# Swapping side chains on a minibinder for a Pseudomonas response regulator

The target was a two-component system response regulator from Pseudomonas.

Target sequence: MSDTKIIAIVDDDESVRLALDGLLRSNGYSVRLYANAEAFLDSDAPRTTACLISDIQMPGLTGIQLYETLHADGVSLPVIFITGYPGPPPSIDPALPPPIAFFPKPFSCAQLMACLADVLGR

Starting minibinder sequence: SELERFFLYIKPHIERLLPGLSPRKTRKKIVKAMYIFWSEDEIRDYFKANDQDMYEALLVVLEERRNQ

Predicted complex (target, then binder):
Amino acid sequence: MSDTKIIAIVDDDESVRLALDGLLRSNGYSVRLYANAEAFLDSDAPRTTACLISDIQMPGLTGIQLYETLHADGVSLPVIFITGYPGPPPSIDPALPPPIAFFPKPFSCAQLMACLADVLGR
Amino acid sequence: SELERFFLYIKPHIERLLPGLSPRKTRKKIVKAMYIFWSEDEIRDYFKANDQDMYEALLVVLEERRNQ
Repeated sequence: MSDTKIIAIVDDDESVRLALDGLLRSNGYSVRLYANAEAFLDSDAPRTTACLISDIQMPGLTGIQLYETLHADGVSLPVIFITGYPGPPPSIDPALPPPIAFFPKPFSCAQLMACLADVLGR
Repeated sequence: SELERFFLYIKPHIERLLPGLSPRKTRKKIVKAMYIFWSEDEIRDYFKANDQDMYEALLVVLEERRNQ
């Protein structure tokens, strides 16, 4: 069976995008990379993505603002956040469902893959 | 090790995608990619034992992170 589930990566750090691209492709996922939230929103990705992996701290729209924008536009999309921020996750509008997970860097490849399998392969 | 397997995959992946980048800059990109999944100590121990050029690149990246 062809695995056509597309994972979108939104992160302004090229090294993060390349690391996740390599990991996910080696595990059979199709991957689309975006350097910022605006590029993701301006594409067809919100409607074609099976799971979004997003950084929180980005120039322009933050990952939290991206999440809130997607819900405001009626897009229900599983989101996993990654962060280099050492504190607790930022507040999200309590009217919204929680994201799938927050992963502080560094995080286990195995934990990320298990999380994706749970989200996508139930 | 899982770290070594990842390094052996990600190194040629980055080299292929960024062929015009200098070797020193490429090694910095590889270190930053490793840091997504591995702690400083794990990366340091591996590169110190196995790859001196990557170890030197790690030290440069750590200096840059200290200033952020």

All structures and changes in binding described here came from computation, and none was measured.

## 1. Phe37 to Asp

Phe37, on the binder's second helix, nestled among the target's Leu20, Leu23, Phe107 and Cys109. Swapping it for Asp made a poorer predicted binder, which could not be placed reliably on the target. A charged carboxylate is costly to strip of water, and this greasy patch probably offered little in return.

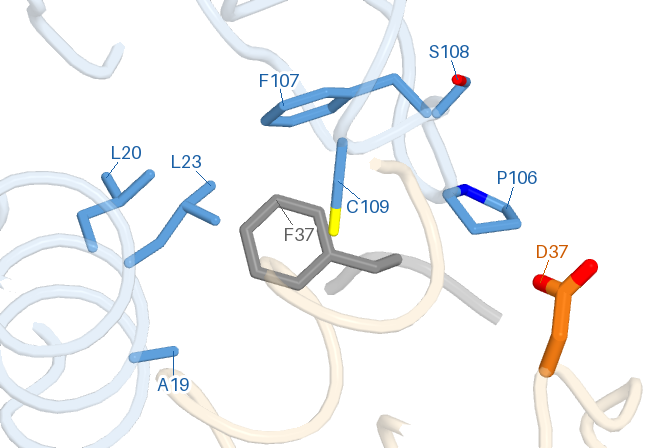
Phe37 to Asp, laid onto the parent's pose near target Leu20, Leu23, Phe107 and Cys109, with the old side chain gray, the new one orange and target residues blue. In every panel, a dashed line is a polar contact in that particular model; a bond that most other predictions lack is treated as absent in the text.

## 2. Lys29 to Leu and Phe37 to Val

Two swaps on the second helix replaced Lys29, which formed a salt bridge with target Glu14, and Phe37, which covered the hydrophobic patch. The design came out behind in the prediction, and its pose was uncertain. Leu cannot pair with a charge and Val covers less surface than Phe, so either swap could have been responsible.

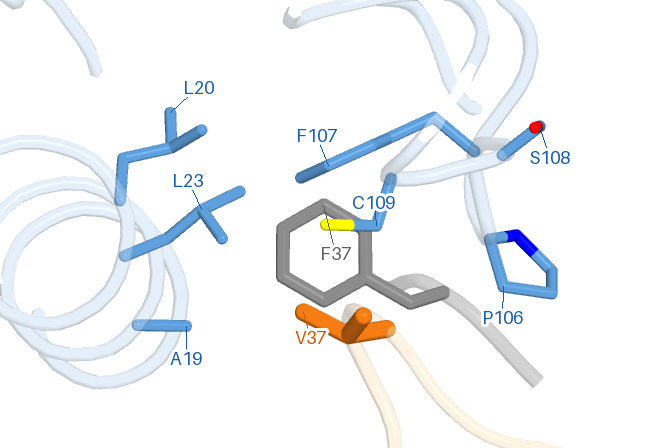
Phe37 to Val beside target Leu20, Leu23, Phe107 and Cys109.

## 3. Phe37 to Val

This design again traded the ring on the hydrophobic patch for Val, but left Lys29 in place. Predicted binding was about the same as for the parent sequence. Val still reached target Phe107 and Cys109, though not Leu20 or Leu23, so a smaller nonpolar group apparently sufficed. That pointed to Lys29 to Leu, alone or in combination, as the trouble in design 2. The parent sequence kept Phe37.

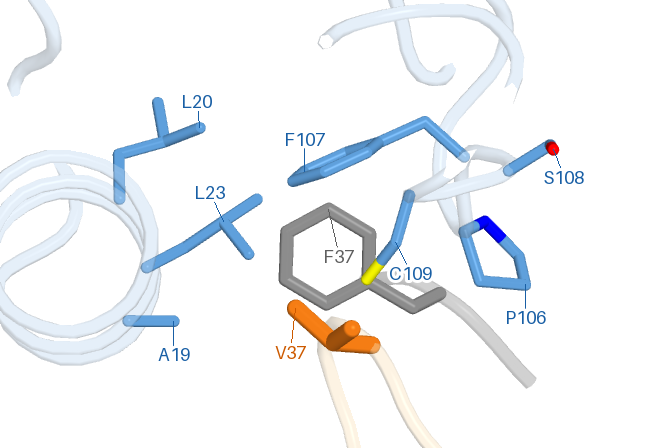
Phe37 to Val, with target Leu20, Leu23, Phe107 and Cys109 around it.

## 4. Leu18 to Val

The binder's Leu18, in a loop, rested against Glu14 and Leu18 of the target. Shortening it to Val left the modelled interaction essentially unchanged, and the swap was not kept. Val only grazed those two residues, suggesting that the original contacts had contributed little.

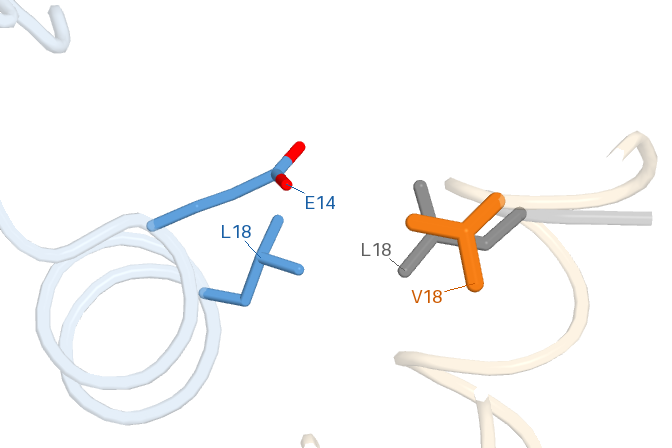
Binder Leu18 to Val opposite target Glu14 and Leu18.

## 5. Ala33 to Trp and Ser39 to Leu

Ala33, on the second helix, sat against target Ala19, while the binder's loop residue Ser39 brushed target Pro106. Together, the swaps to Trp and Leu were predicted to impair binding. No dependable pose emerged. Trp may have been too bulky for a spot where two helices approached closely, although its effect was not separated from that of Leu39.

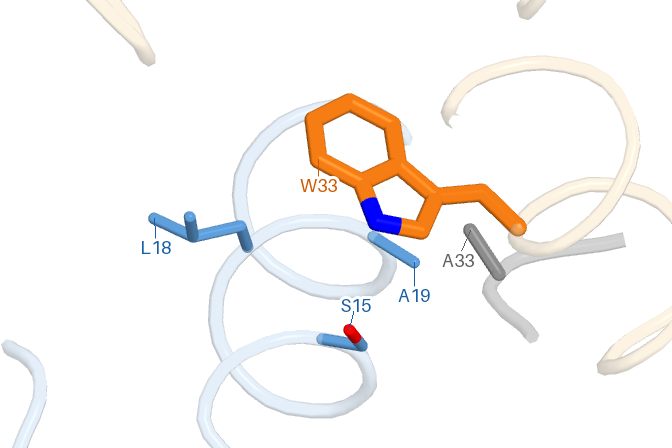
Ala33 to Trp near target Ser15, Leu18 and Ala19.

## 6. His13 to Thr and Ile14 to Ser

On the binder's first helix, His13 hydrogen-bonded to target Asp21 and lay over Gly22, while Ile14 touched target Leu18. With Thr and Ser in their places, the design came out level in the prediction, and the parent sequence stayed.

Thr13 formed a hydrogen bond to target Arg25, and Ser14 still met target Leu18. Elsewhere, binder Phe6 gained contact with target Gly22, but binder Ile36 lost its backbone hydrogen bond to target Phe107. Such gains and losses may have cancelled out.

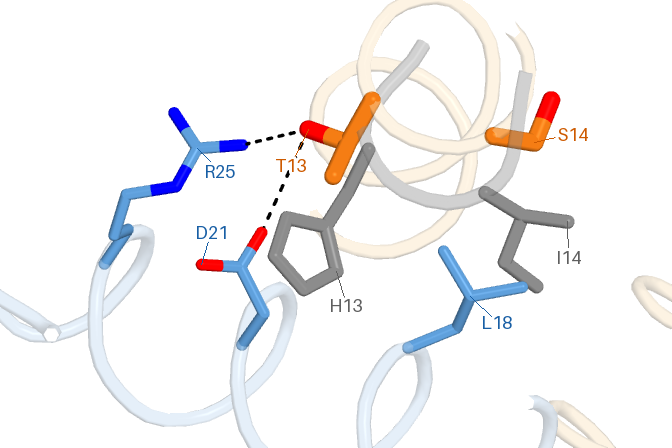
His13 to Thr and Ile14 to Ser near target Leu18, Asp21 and Arg25, with the old binder laid onto the new pose.

## 7. Tyr9 to Met

Tyr9, on the first helix, had no consistent contact with the target. With Met there, the modelled interaction got much stronger, and this design became the parent sequence.

Met9 settled against target Gly22. Glycine leaves an open spot on a helix surface, which a slim, flexible side chain could plausibly cover better than a rigid ring. Other binder residues gained contacts too: His13 hydrogen-bonded to the backbone of target Gly22, Ile36 reached target Leu20, and Trp38 met target Cys109.

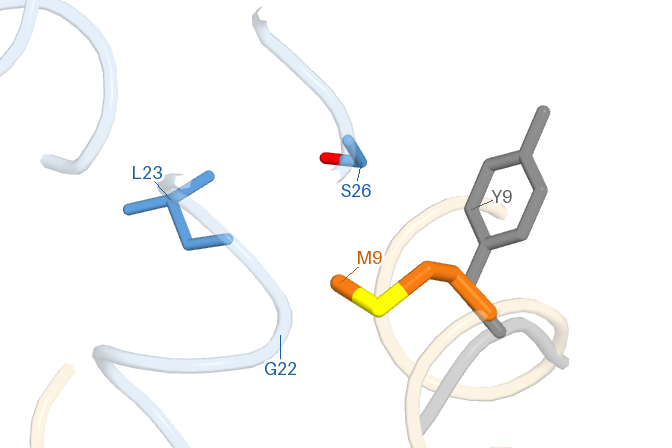
Tyr9 to Met beside target Gly22, Leu23 and Ser26.

## 8. Lys32 to Gly

Lys32, on the second helix, made only glancing contact with target Ser15. Removing its side chain had no clear effect on predicted binding, so Lys stayed. Gly remained at the fringe of the interface, and binder Lys29 gained a backbone hydrogen bond to target Ser15. The side chain at position 32 seemed to matter little.

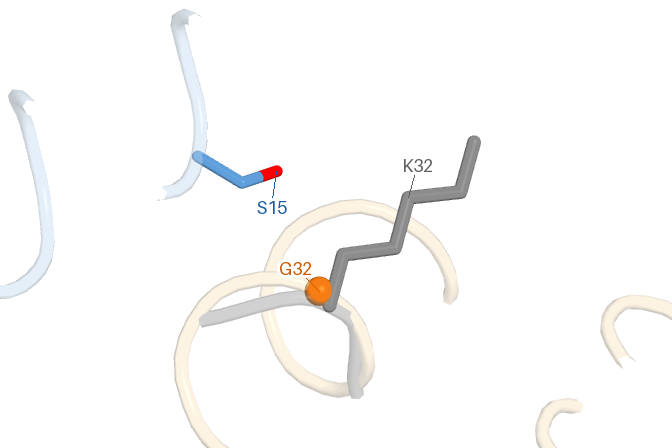
Lys32 to Gly next to target Ser15.

## 9. Ile14 to Met

Ile14 leaned from the first helix onto target Leu18. The Met version was neither a better nor a poorer predicted binder and was set aside. Its longer chain reached target Ser15 as well as Leu18, but the binder's Phe6 and Ala33 lost touch with target Ala19. Contacts appeared to shift around without a net benefit.

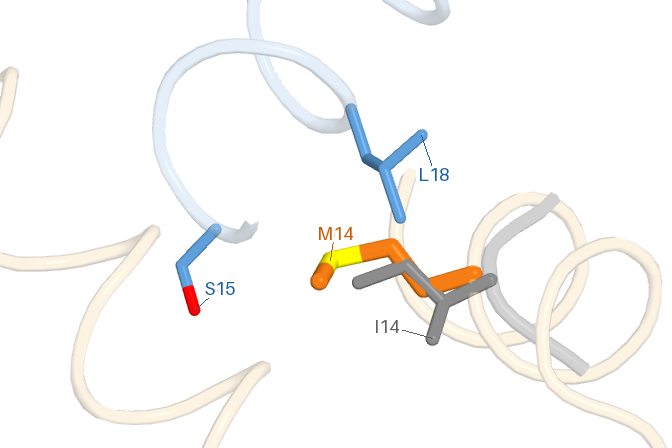
Ile14 to Met alongside target Ser15 and Leu18.

## 10. Ile36 to Val

Ile36, on the second helix, contacted target Val16, Leu20 and Phe107, and shared a backbone-to-backbone hydrogen bond with Phe107. Trimming it to Val was predicted to stabilize the complex, and the swap joined Met9 in the parent sequence.

Val kept the hydrogen bond and touched target Val16, Ala19 and Phe107, while neighboring Phe37 picked up target Ala19 and Leu20. Losing one carbon may have let the helix sit more snugly.

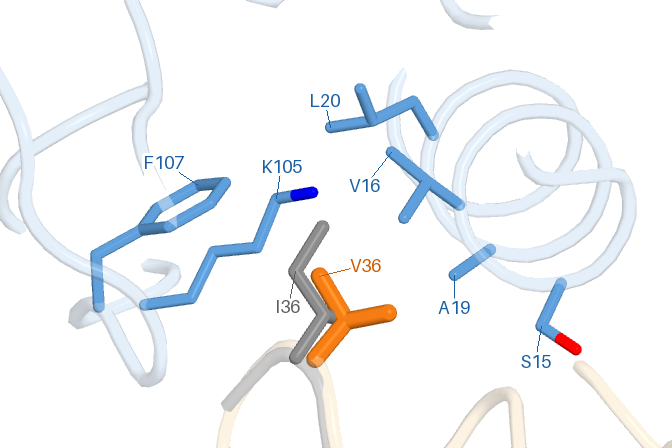
Ile36 to Val among target Val16, Ala19, Leu20 and Phe107.

## 11. Met9 to Trp and Tyr35 to Trp

Met9 now lay across target Gly22 and Ser26, whereas Tyr35, on the second helix, only skimmed target Pro106. Changing both to Trp produced a far poorer predicted binder.

Trp9 retained Met's partners and Trp35 made no lasting contact, but binder His13 lost its packing against target Asp21 and Gly22 and its hydrogen bond to the Gly22 backbone. A large ring at position 9 may have crowded His13, one helical turn away, though Trp35 could also have contributed.

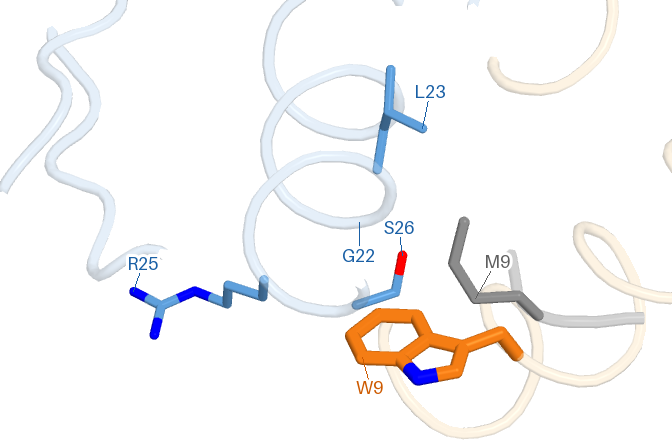
Met9 to Trp near target Gly22, Leu23, Arg25 and Ser26.

## 12. Lys32 to Leu

Lys32, still just within reach of target Ser15, was swapped for Leu. The prediction hardly moved, and the parent sequence was retained. Leu engaged Ser15 no more closely than Lys had, so, like Gly earlier, it probably sat too far out to influence the interface.

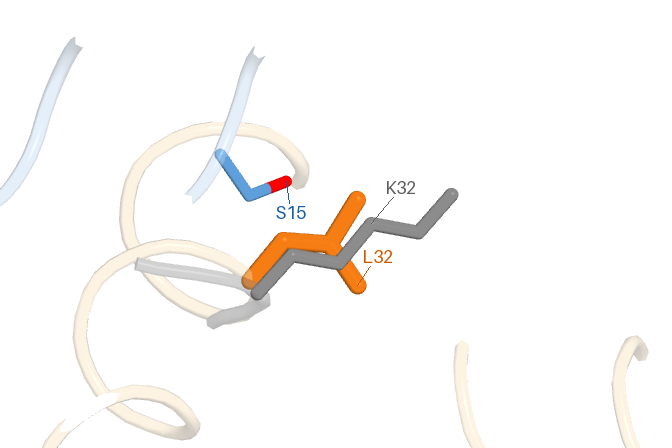
Lys32 to Leu beside target Ser15.

## 13. Met9 to Ser and Ala33 to Thr

This design shrank Met9, which covered target Gly22 and Ser26, and enlarged Ala33, which faced target Ala19. The modelled interaction got weaker.

Ser9 kept only a faint contact with target Ser26, and binder His13 again lost its hydrogen bond to the Gly22 backbone. Thr33 touched target Ser15 and Ala19. Ser was perhaps too short to cover the glycine, or branched Thr too wide for its site; the paired swaps left both readings open.

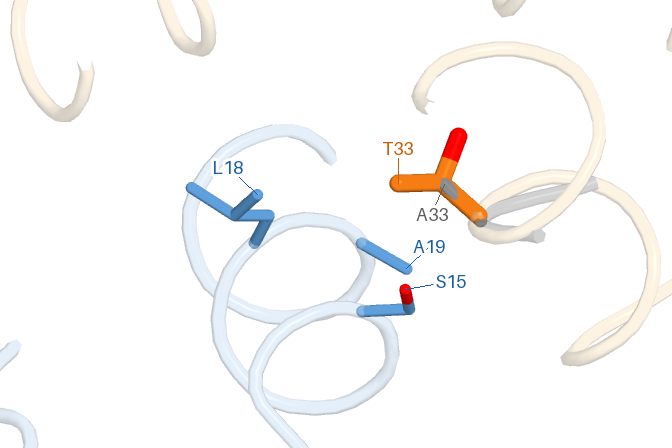
Ala33 to Thr with target Ser15, Leu18 and Ala19.

## 14. Leu18 to Phe and Ser39 to Thr

Both swaps fell in binder loops. Leu18 by now only brushed the target's Glu14 and Leu18, and Ser39 had no regular partner. The design came out ahead in the prediction, and both swaps were carried forward.

Phe18 pressed against target Leu18, while Thr39 lightly touched target Pro106. The larger ring may have closed a hydrophobic gap, but neither swap was tested alone, so the credit belonged to the pair.

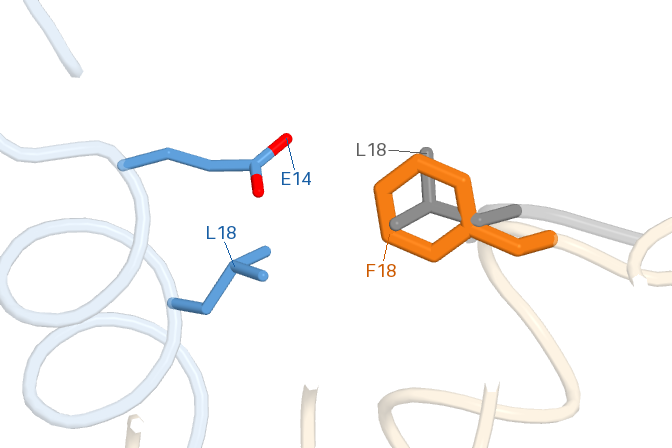
Binder Leu18 to Phe facing target Glu14 and Leu18.

## 15. Phe6 to Tyr

Phe6, on the first helix, rested on target Ala19. Adding a hydroxyl to make Tyr left predicted binding about where it was, so Phe stayed. Tyr6 hydrogen-bonded to the backbone of target Ala19, but binder Met9 lost target Leu23 and His13 lost its bond to the target's Gly22 backbone. The new bond may simply have offset those losses.

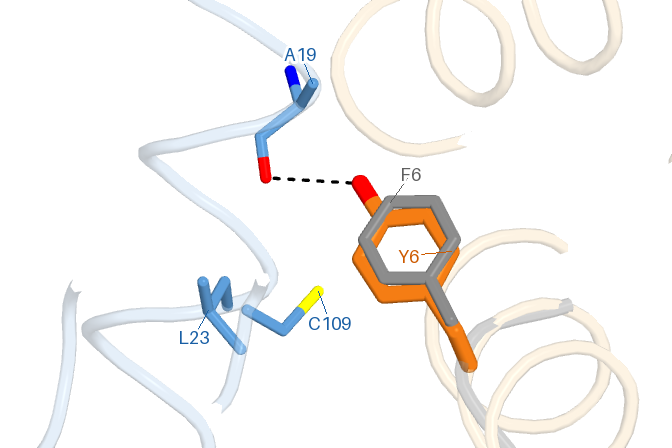
Phe6 to Tyr near target Ala19, Leu23 and Cys109.

## 16. Ile10 to Arg

Ile10, also on the first helix, made slight contact with target Leu18, Ala19 and Gly22. Arg in its place was predicted to destabilize the complex greatly. It lay against Gly22 and hydrogen-bonded to that residue's backbone, while binder Met9 lost its hold on target Gly22, Leu23 and Ser26. The long, charged side chain seemed to have displaced a more valuable neighbor.

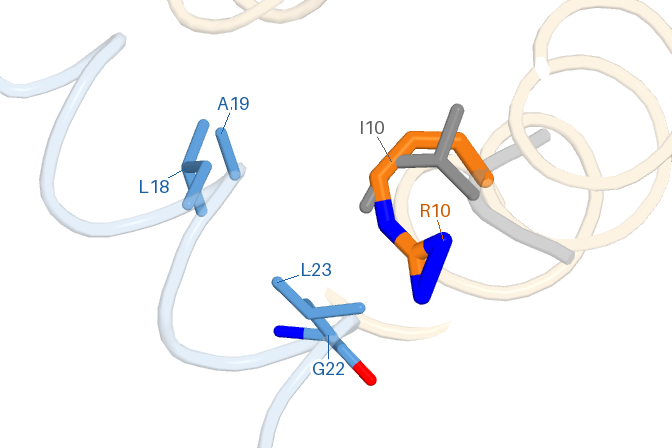
Ile10 to Arg amid target Leu18, Ala19, Gly22 and Leu23.

## What the predictions favored

Design 14 was the best overall and a far better predicted binder than the start, with a confidently modelled interface. It carried Tyr9 to Met, Leu18 to Phe, Ile36 to Val and Ser39 to Thr.

Final sequence: SELERFFLMIKPHIERLFPGLSPRKTRKKIVKAMYVFWTEDEIRDYFKANDQDMYEALLVVLEERRNQ

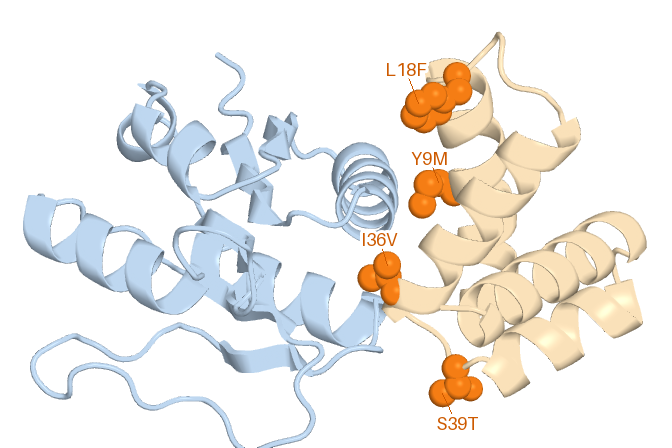
The whole final complex, with the target pale blue, the binder pale orange and side chains that differ from the start as orange spheres.

The predictions favored nonpolar side chains sized to fit the target's surface. On the binder's first helix, that meant flexible Met9 over target Gly22, Leu23 and Ser26, flanked by Phe6 on target Ala19 and His13 hydrogen-bonding to target Asp21 and Gly22.

On the second helix, they favored compact Val36, with its backbone bonded to target Phe107, and a hydrophobic residue at position 37, where Phe and Val fared alike. Small Ala33 against target Ala19 and positive Lys29 opposite target Glu14 looked worth keeping, as did Phe18 with Thr39, though that evidence came from paired swaps. Position 32 tolerated both Gly and Leu.

The predictions disfavored Asp at binder position 37 and Arg at position 10. Designs that included Trp or Ser at position 9, or a larger residue at position 33, also fell behind. A new hydrogen bond brought no predicted gain when it came at the expense of Met9's packing.